Reshaping a nanobody against a phosphopantetheinyl transferase domain

The target is a 4'-phosphopantetheinyl transferase domain-containing protein from Eubacteriales, possibly just one domain of it. Its binding site lies mostly on beta strands, with an adjoining loop and a few helix residues.

Target sequence: MTGIDVADVNRIERLLKYNPTFLDSLFCAEEKEYLALRGNNPETIAEFLSLKEAALKALDAREKSDGYSLVEVRVLPNGRHGLVLKGEFRDKKVSASIFHTENNAVAVAETAEN

Starting nanobody: QVQLVESGGGLVQAGGSLRLSCAASGSISSSNVMGWYRQAPGKQRELVAAITREGSTYYADSVKGRFTISRDNAKNTVYLQMNSLKPGDTAVYYCNLIRKDGDESLAYWGQGTQVTVSS

The two are predicted to dock like this:
């Protein structure tokens, strides 16, 4: 299965300016540490958010209330994004790619065979 | 190179419908995303809808429930069915194709088609 999601960088920049605590509802401590290390860059936040949403869609899990806690984003040494799956998705495999256009992060996620 | 040719724009009254089409040709990889963006005068270009080759879709909140994106992979053609059109949907609509080349994203754009919704 595949999932796609898009996050608007300018909208995230505005949210950060007016209510930066929104990060607490979206990201775990490890993700927030990395984002803070990157200065809470709205482009990086958009990448993380779109990747989490795309992965949840690929898992057919977009209706789960705890979904954001089950899919966590990591940045690999080569700069690419990896996903850590938890709970009921611990044994699943999801690959993801991030694309950029003018003002958007576009994430595509795909489930793989075990 | 990828070429994108849009069609289907025009003038329609509020509440009406239009169907946009975009045919892609050239070096199209097996892994790509096609979609529609729009730009109204004085505004930034915004993503309206996107679709993967496997049929997974994204819609902007402003069009969800009114617009439907689809694609015909055999023809490398993407469609946007626009129903219940509002004056706020007036814009130039651009077809887009995104693919990977190694680690980099490549984006291709059509020339755009005008959609005008009168009240």
């Amino acid at each position: 299965m595949t999932g796609i999601d898009v996050a608007d960088v300018n909208r995230i920049e505005r949210l950060l300016k007016y209510n930066p605590t929104f990060l607490d509802s979206l990201f775990c401590a490890e993700e927030k540490e990395y984002l803070a290390l990157r200065g809470n860059n709205p482009e990086t936040i958009a990448e993380f958010l779109s990747l989490k949403e795309a992965a949840l869609k690929a898992l057919d899990a977009r209706e789960k209330s705890d979904g954001y806690s089950l899919v966590e984003v990591r940045v690999l040494p080569n700069g690419r994004h990896g996903l850590v799956l938890k709970g009921e998705f611990r044994d699943k495999k999801v690959s993801a790619s991030i694309f950029h256009t003018e003002n958007n992060a576009v994430a595509v996620a795909e489930t793989a065979e075990n | 190179q990828v070429q994108l040719v849009e069609s289907g724009g025009g003038l329609v009254q509020a509440g009406g419908s239009l169907r946009l089409s975009c045919a892609a040709s050239g070096s199209i990889s097996s892994s790509n995303v096609m979609g529609w963006y729009r730009q109204a005068p004085g505004k930034q270009r915004e993503l309206v809808a996107a679709i993967t080759r496997e049929g997974s879709t994204y819609y902007a909140d402003s069009v969800k429930g009114r617009f439907t994106i689809s694609r015909d992979n055999a023809k490398n053609t993407v469609y946007l069915q626009m129903n219940s059109l509002k004056p706020g949907d007036t814009a130039v609509y651009y077809c887009n194709l995104i693919r990977k080349d190694g680690d980099e994203s490549l984006a291709y754009w059509g020339q755009g088609t005008q959609v005008t919704v009168s009240s």

Residues are numbered sequentially along each chain, not by an antibody scheme. All structures and outcomes here are computed, not measured. Each replacement is made in the nanobody and compared with the current lead, the best design so far.

The binder's Ile98, in CDR3, rests against the target's Phe99 and Thr101. Should changing isoleucine 98 to valine weaken binding? No, it is predicted to bind better, and becomes the current lead. Valine keeps both contacts, while the binder's Arg45 reaches the target's Glu102 and its Tyr37 loses a hydrogen bond to Thr101. The shorter side chain may let the surfaces settle together more easily.

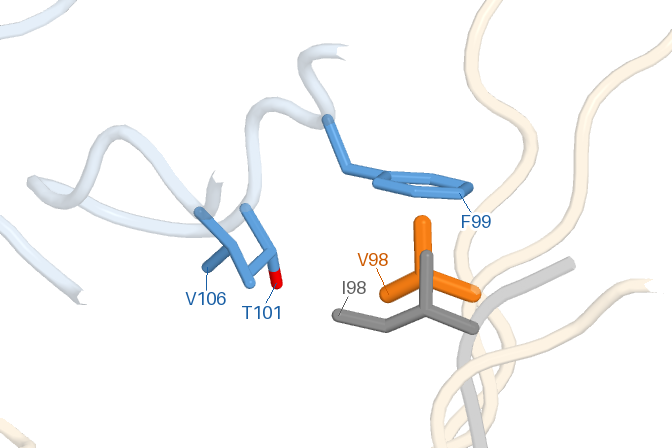
Isoleucine 98 to valine near the target's Phe99, Thr101 and Val106, with the old side chain gray, the new one orange and target residues blue. In every panel, a dashed line is a polar contact in that particular model; the discussion ignores those that don't recur across predictions.

Ala107, also in CDR3, only grazes the target's Thr101. What does alanine 107 to aspartate do to affinity? The prediction is that it falls. Aspartate forms salt bridges with the target's Lys57 and Arg62, but the nanobody docks differently, and the new charge pairs apparently do not make up for leaving the old arrangement.

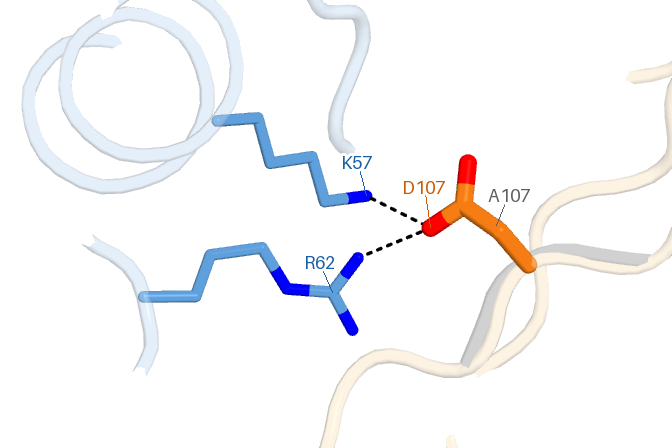
Alanine 107 to aspartate with the target's Lys57 and Arg62, the old binder laid onto the new pose.

Ser31, in CDR1, has no consistent contact with the target. Does serine 31 to valine impair binding? Yes, severely in the model, which finds no reliable way to dock the variant. Contacts do not explain this, though serine may help shape the loop.

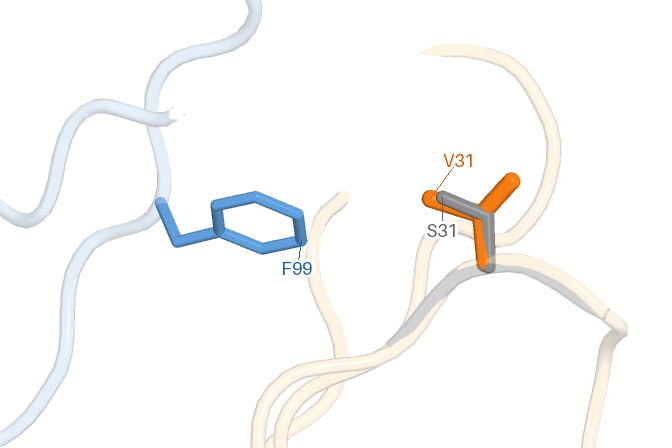
Serine 31 to valine near the target's Phe99, the variant laid onto the earlier pose.

Tyr58, in CDR2, lies against the target's Asp5 and Val6. Does tyrosine 58 to aspartate hold the target more firmly? No, the predicted grip is far weaker, with no dependable pose. Losing the ring and putting a negative charge near Asp5 could both be costly in this particular design.

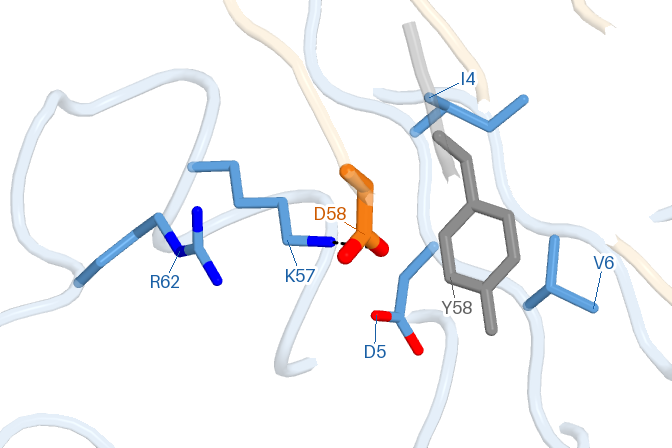
Tyrosine 58 to aspartate with the target's Asp5, Val6, Lys57 and Arg62.

Glu104, in CDR3, makes no lasting contact with the target. Does glutamate 104 to arginine give a stronger or weaker binder? Stronger, by prediction, and it takes over as the current lead. Arginine makes no lasting contact either, but the binder's Tyr37 shifts from the target's Thr101 to Glu102, where the binder's Trp109 joins it. The benefit seems indirect, perhaps through loop shape or overall charge.

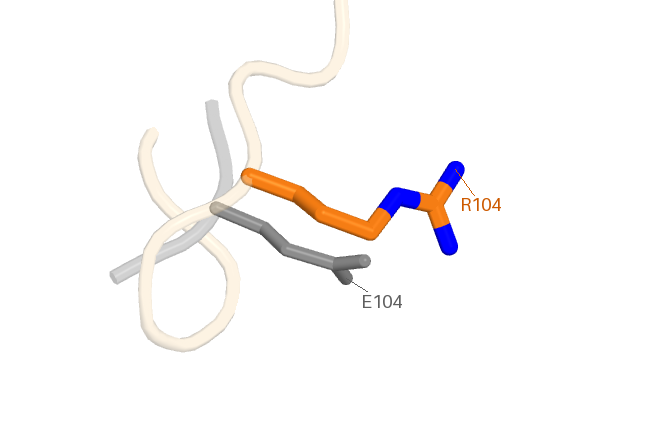
Glutamate 104 to arginine, with no target residue close enough to draw.

The binder's Lys100, in CDR3, hydrogen bonds to the backbone of the target's Ile98 and leans on its Phe99. Should lysine 100 to leucine bind worse? Yes, much worse in the prediction, and no convincing complex emerges. Leucine is suited to an aromatic neighbor, but it lacks lysine's reach and hydrogen-bonding tip, which probably matter here.

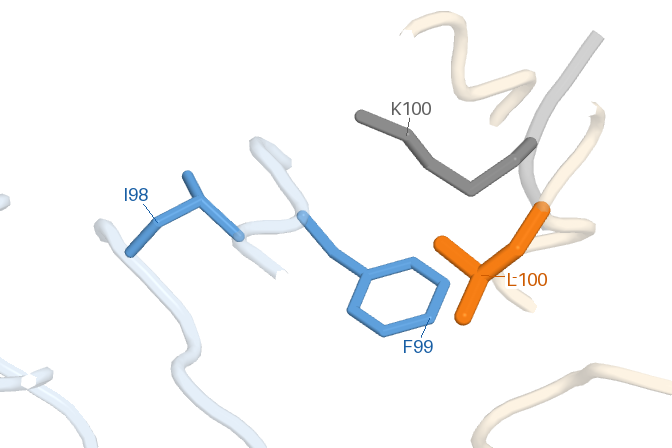
Lysine 100 to leucine with the target's Ile98 and Phe99, the variant laid onto the earlier pose.

With Arg104 in place, the binder's Ala107 still just brushes the target's Thr101. What does alanine 107 to aspartate do to affinity now? Computed affinity drops sharply. Again there are salt bridges to the target's Lys57 and Arg62 in a different pose, suggesting that this charge draws the nanobody into a poorer fit.

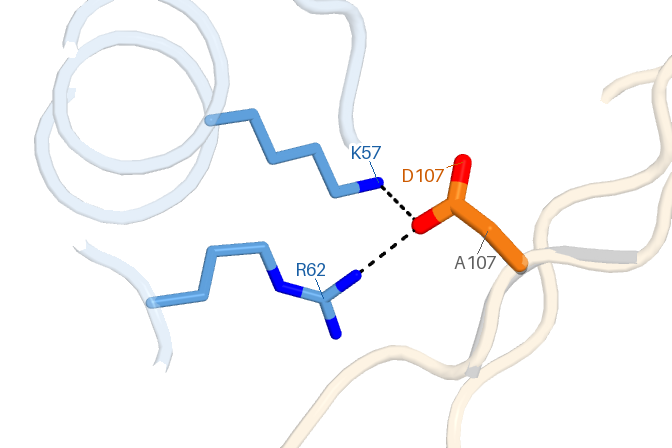
Alanine 107 to aspartate beside the target's Lys57 and Arg62, the old binder laid onto the new pose.

The binder's Val98 now sits against the target's Phe99. Does returning valine 98 to isoleucine impair binding? Yes, predicted binding suffers. Isoleucine also touches the target's Thr101 and Val106, but the binder's Tyr37 and Trp109 come away from Glu102. As in the earlier comparison, the extra bulk seems to cost more nearby than it earns locally.

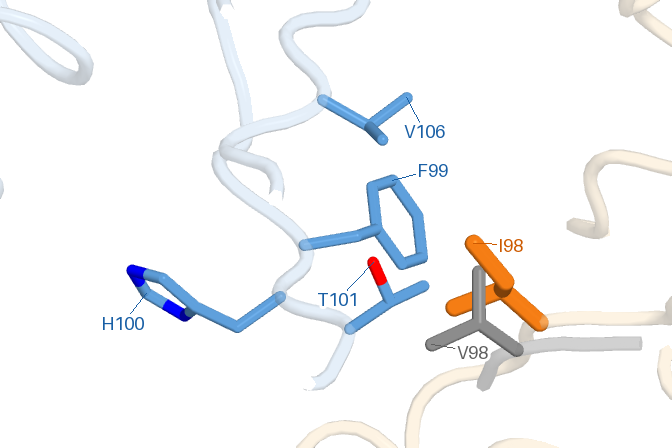
Valine 98 to isoleucine with the target's Phe99, His100, Thr101 and Val106.

Ser105, in CDR3, hydrogen bonds to the backbone of the target's His100. Is the target held more firmly after changing serine 105 to tyrosine? No, far less firmly according to the model, which cannot place the variant with confidence. A large ring probably does not fit where serine comes so close to the strand.

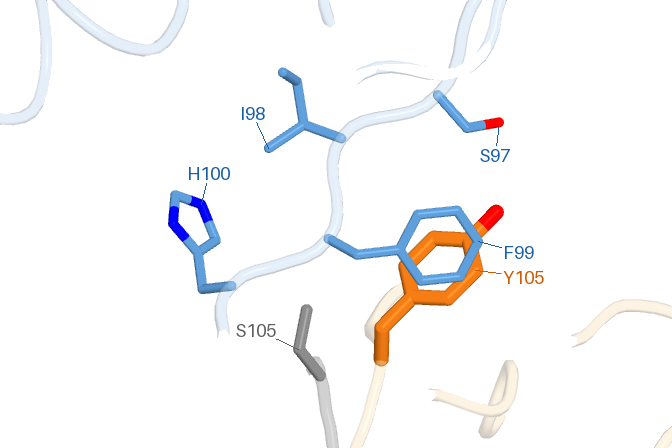
Serine 105 to tyrosine with the target's Ser97 through His100, the variant laid onto the earlier pose.

The binder's Arg99, in CDR3, hardly reaches the target's Phe99. Does arginine 99 to phenylalanine make a stronger or weaker binder? A much weaker one is predicted. The new ring makes just as little contact. The binder's Tyr37 regains its hydrogen bond to the target's Thr101, but it and Trp109 leave Glu102, and the binder's Tyr58 leaves the target's Asp5. Arginine may be supporting the loop's position.

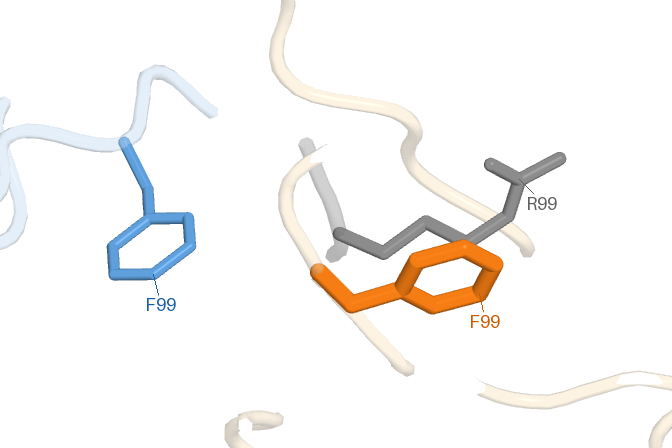
Arginine 99 to phenylalanine near the target's Phe99.

Ser56, in CDR2, nestles against the target's Thr2 and Gly3 and hydrogen bonds to the Thr2 backbone. Should we expect serine 56 to asparagine to bind worse? Yes, far worse, with no trustworthy pose. Asparagine can also form hydrogen bonds, so its greater size is the likelier problem.

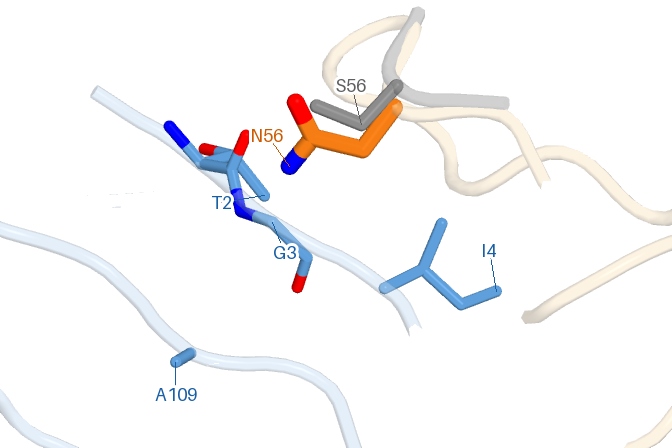
Serine 56 to asparagine with the target's Thr2, Gly3 and Ile4, the variant laid onto the earlier pose.

The binder's Tyr58 still covers the target's Asp5 and Val6. How does tyrosine 58 to proline affect affinity? It greatly reduces the modelled affinity and leaves the docking uncertain. Proline lacks a backbone NH and tends to disrupt strands, which may distort this edge of CDR2.

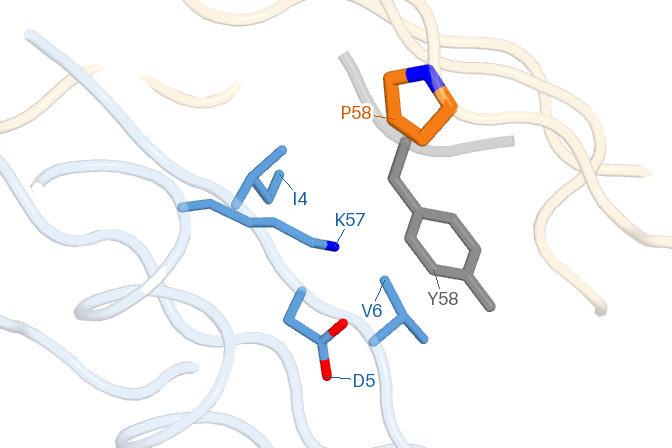
Tyrosine 58 to proline with the target's Ile4, Asp5, Val6 and Lys57.

In the current lead, the binder's Ser31 lightly touches the target's Phe99. Does serine 31 to aspartate impair binding? Yes, the predicted loss is large, and no clear pose appears. With both a nonpolar and a charged substitute faring badly, serine may have a structural role that its contacts do not reveal.

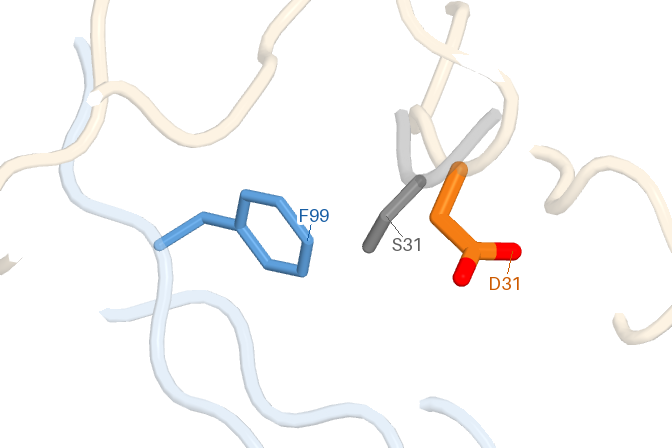
Serine 31 to aspartate near the target's Phe99, the variant laid onto the earlier pose.

Back at the binder's Tyr58, against the target's Asp5 and Val6, does tyrosine 58 to aspartate give a firmer hold with Arg104 present? Yes, the computed hold is firmer, and this becomes the current lead. Aspartate forms a salt bridge with the target's Lys57, hydrogen bonds to the Val6 backbone and touches Ile4 and Asp5. These gains seem to outweigh the like charge on Asp5. Elsewhere, the binder's Ala107 and Trp109 settle on the target's Thr101 and its Gln44 on Asn10, while packing on Glu102 and between the binder's Glu54 and the target's Thr2 is lost.

Only position 104 separates this variant from the earlier Asp58 one. Arginine there may make an added negative charge tolerable, though the contacts do not show how.

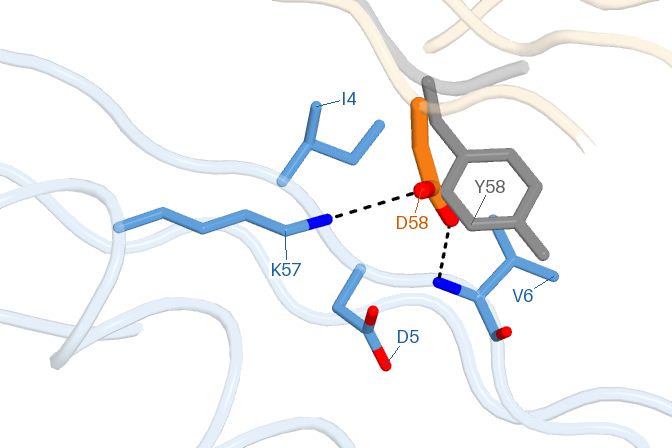
Tyrosine 58 to aspartate with the target's Ile4, Asp5, Val6 and Lys57.

The binder's Ser56 now touches the target's Thr2 and hydrogen bonds to its backbone. Does serine 56 to alanine strengthen or weaken binding? It strengthens predicted binding, and the variant is the new current lead. Alanine stays against Thr2 without the hydrogen bond, and the binder's Asp58 no longer presses on the target's Asp5. Taken with the asparagine result, this suggests that smallness matters more here than polarity.

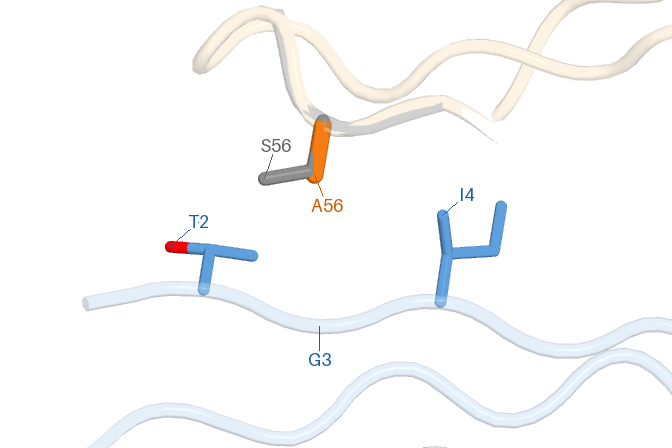
Serine 56 to alanine with the target's Thr2, Gly3 and Ile4.

The binder's Ser105 lies against the target's Phe99 and His100, still bonded to the His100 backbone. Should serine 105 to valine bind worse? Yes, it is expected to bind much worse. Valine contacts the target's Ser97 and Phe99 but loses His100, hydrogen bond included. As with tyrosine, a bulkier side chain seems unable to take serine's place.

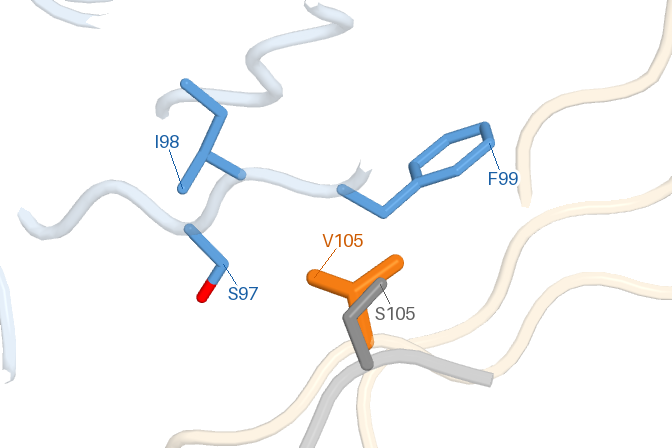
Serine 105 to valine with the target's Ser97, Ile98 and Phe99, the old binder laid onto the new pose.

The best design overall carries isoleucine 98 to valine, glutamate 104 to arginine, tyrosine 58 to aspartate and serine 56 to alanine. It is predicted to bind far better than the starting nanobody, with a confidently modelled interface.

Final nanobody: QVQLVESGGGLVQAGGSLRLSCAASGSISSSNVMGWYRQAPGKQRELVAAITREGATDYADSVKGRFTISRDNAKNTVYLQMNSLKPGDTAVYYCNLVRKDGDRSLAYWGQGTQVTVSS

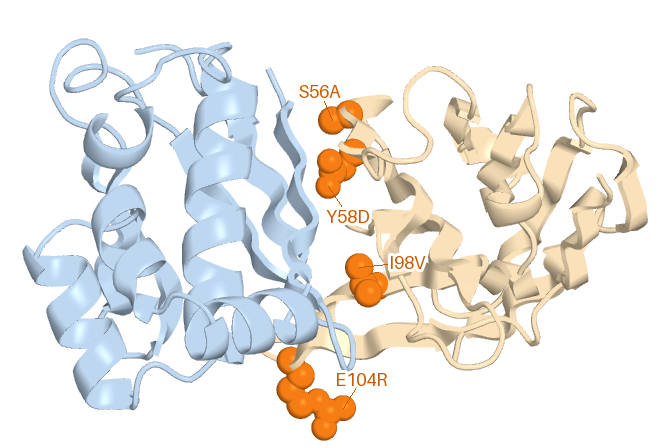
The whole final complex, with the target pale blue, the binder pale orange and side chains that differ from the start as orange spheres.

The predictions favor a binder that covers the target's exposed nonpolar strand residues and hydrogen bonds to the backbone beside them. Around the target's Phe99, that means a compact valine at binder position 98, with Lys100 and Ser105 bonding to the backbone of the target's Ile98 and His100. Along the target's first strand, they favor a small alanine at binder position 56 against Thr2 and, when Arg104 is present, aspartate at 58 to reach the Val6 backbone and Lys57.

Positions never varied also carry the modelled interface. The binder's Val33, Leu47 and Thr52 together cover the target's Ile4, Val6, Phe99, Val106 and Val108, while its Gln44 bonds to the target's Asn10 and its Trp109 to Glu102.

The predictions disfavor added bulk at binder positions 56, 98 and 105, proline at 58, leucine at 100, and aspartate at 107, whose salt bridges come with a different pose. They also favor keeping the binder's Ser31 and Arg99, little as either touches the target.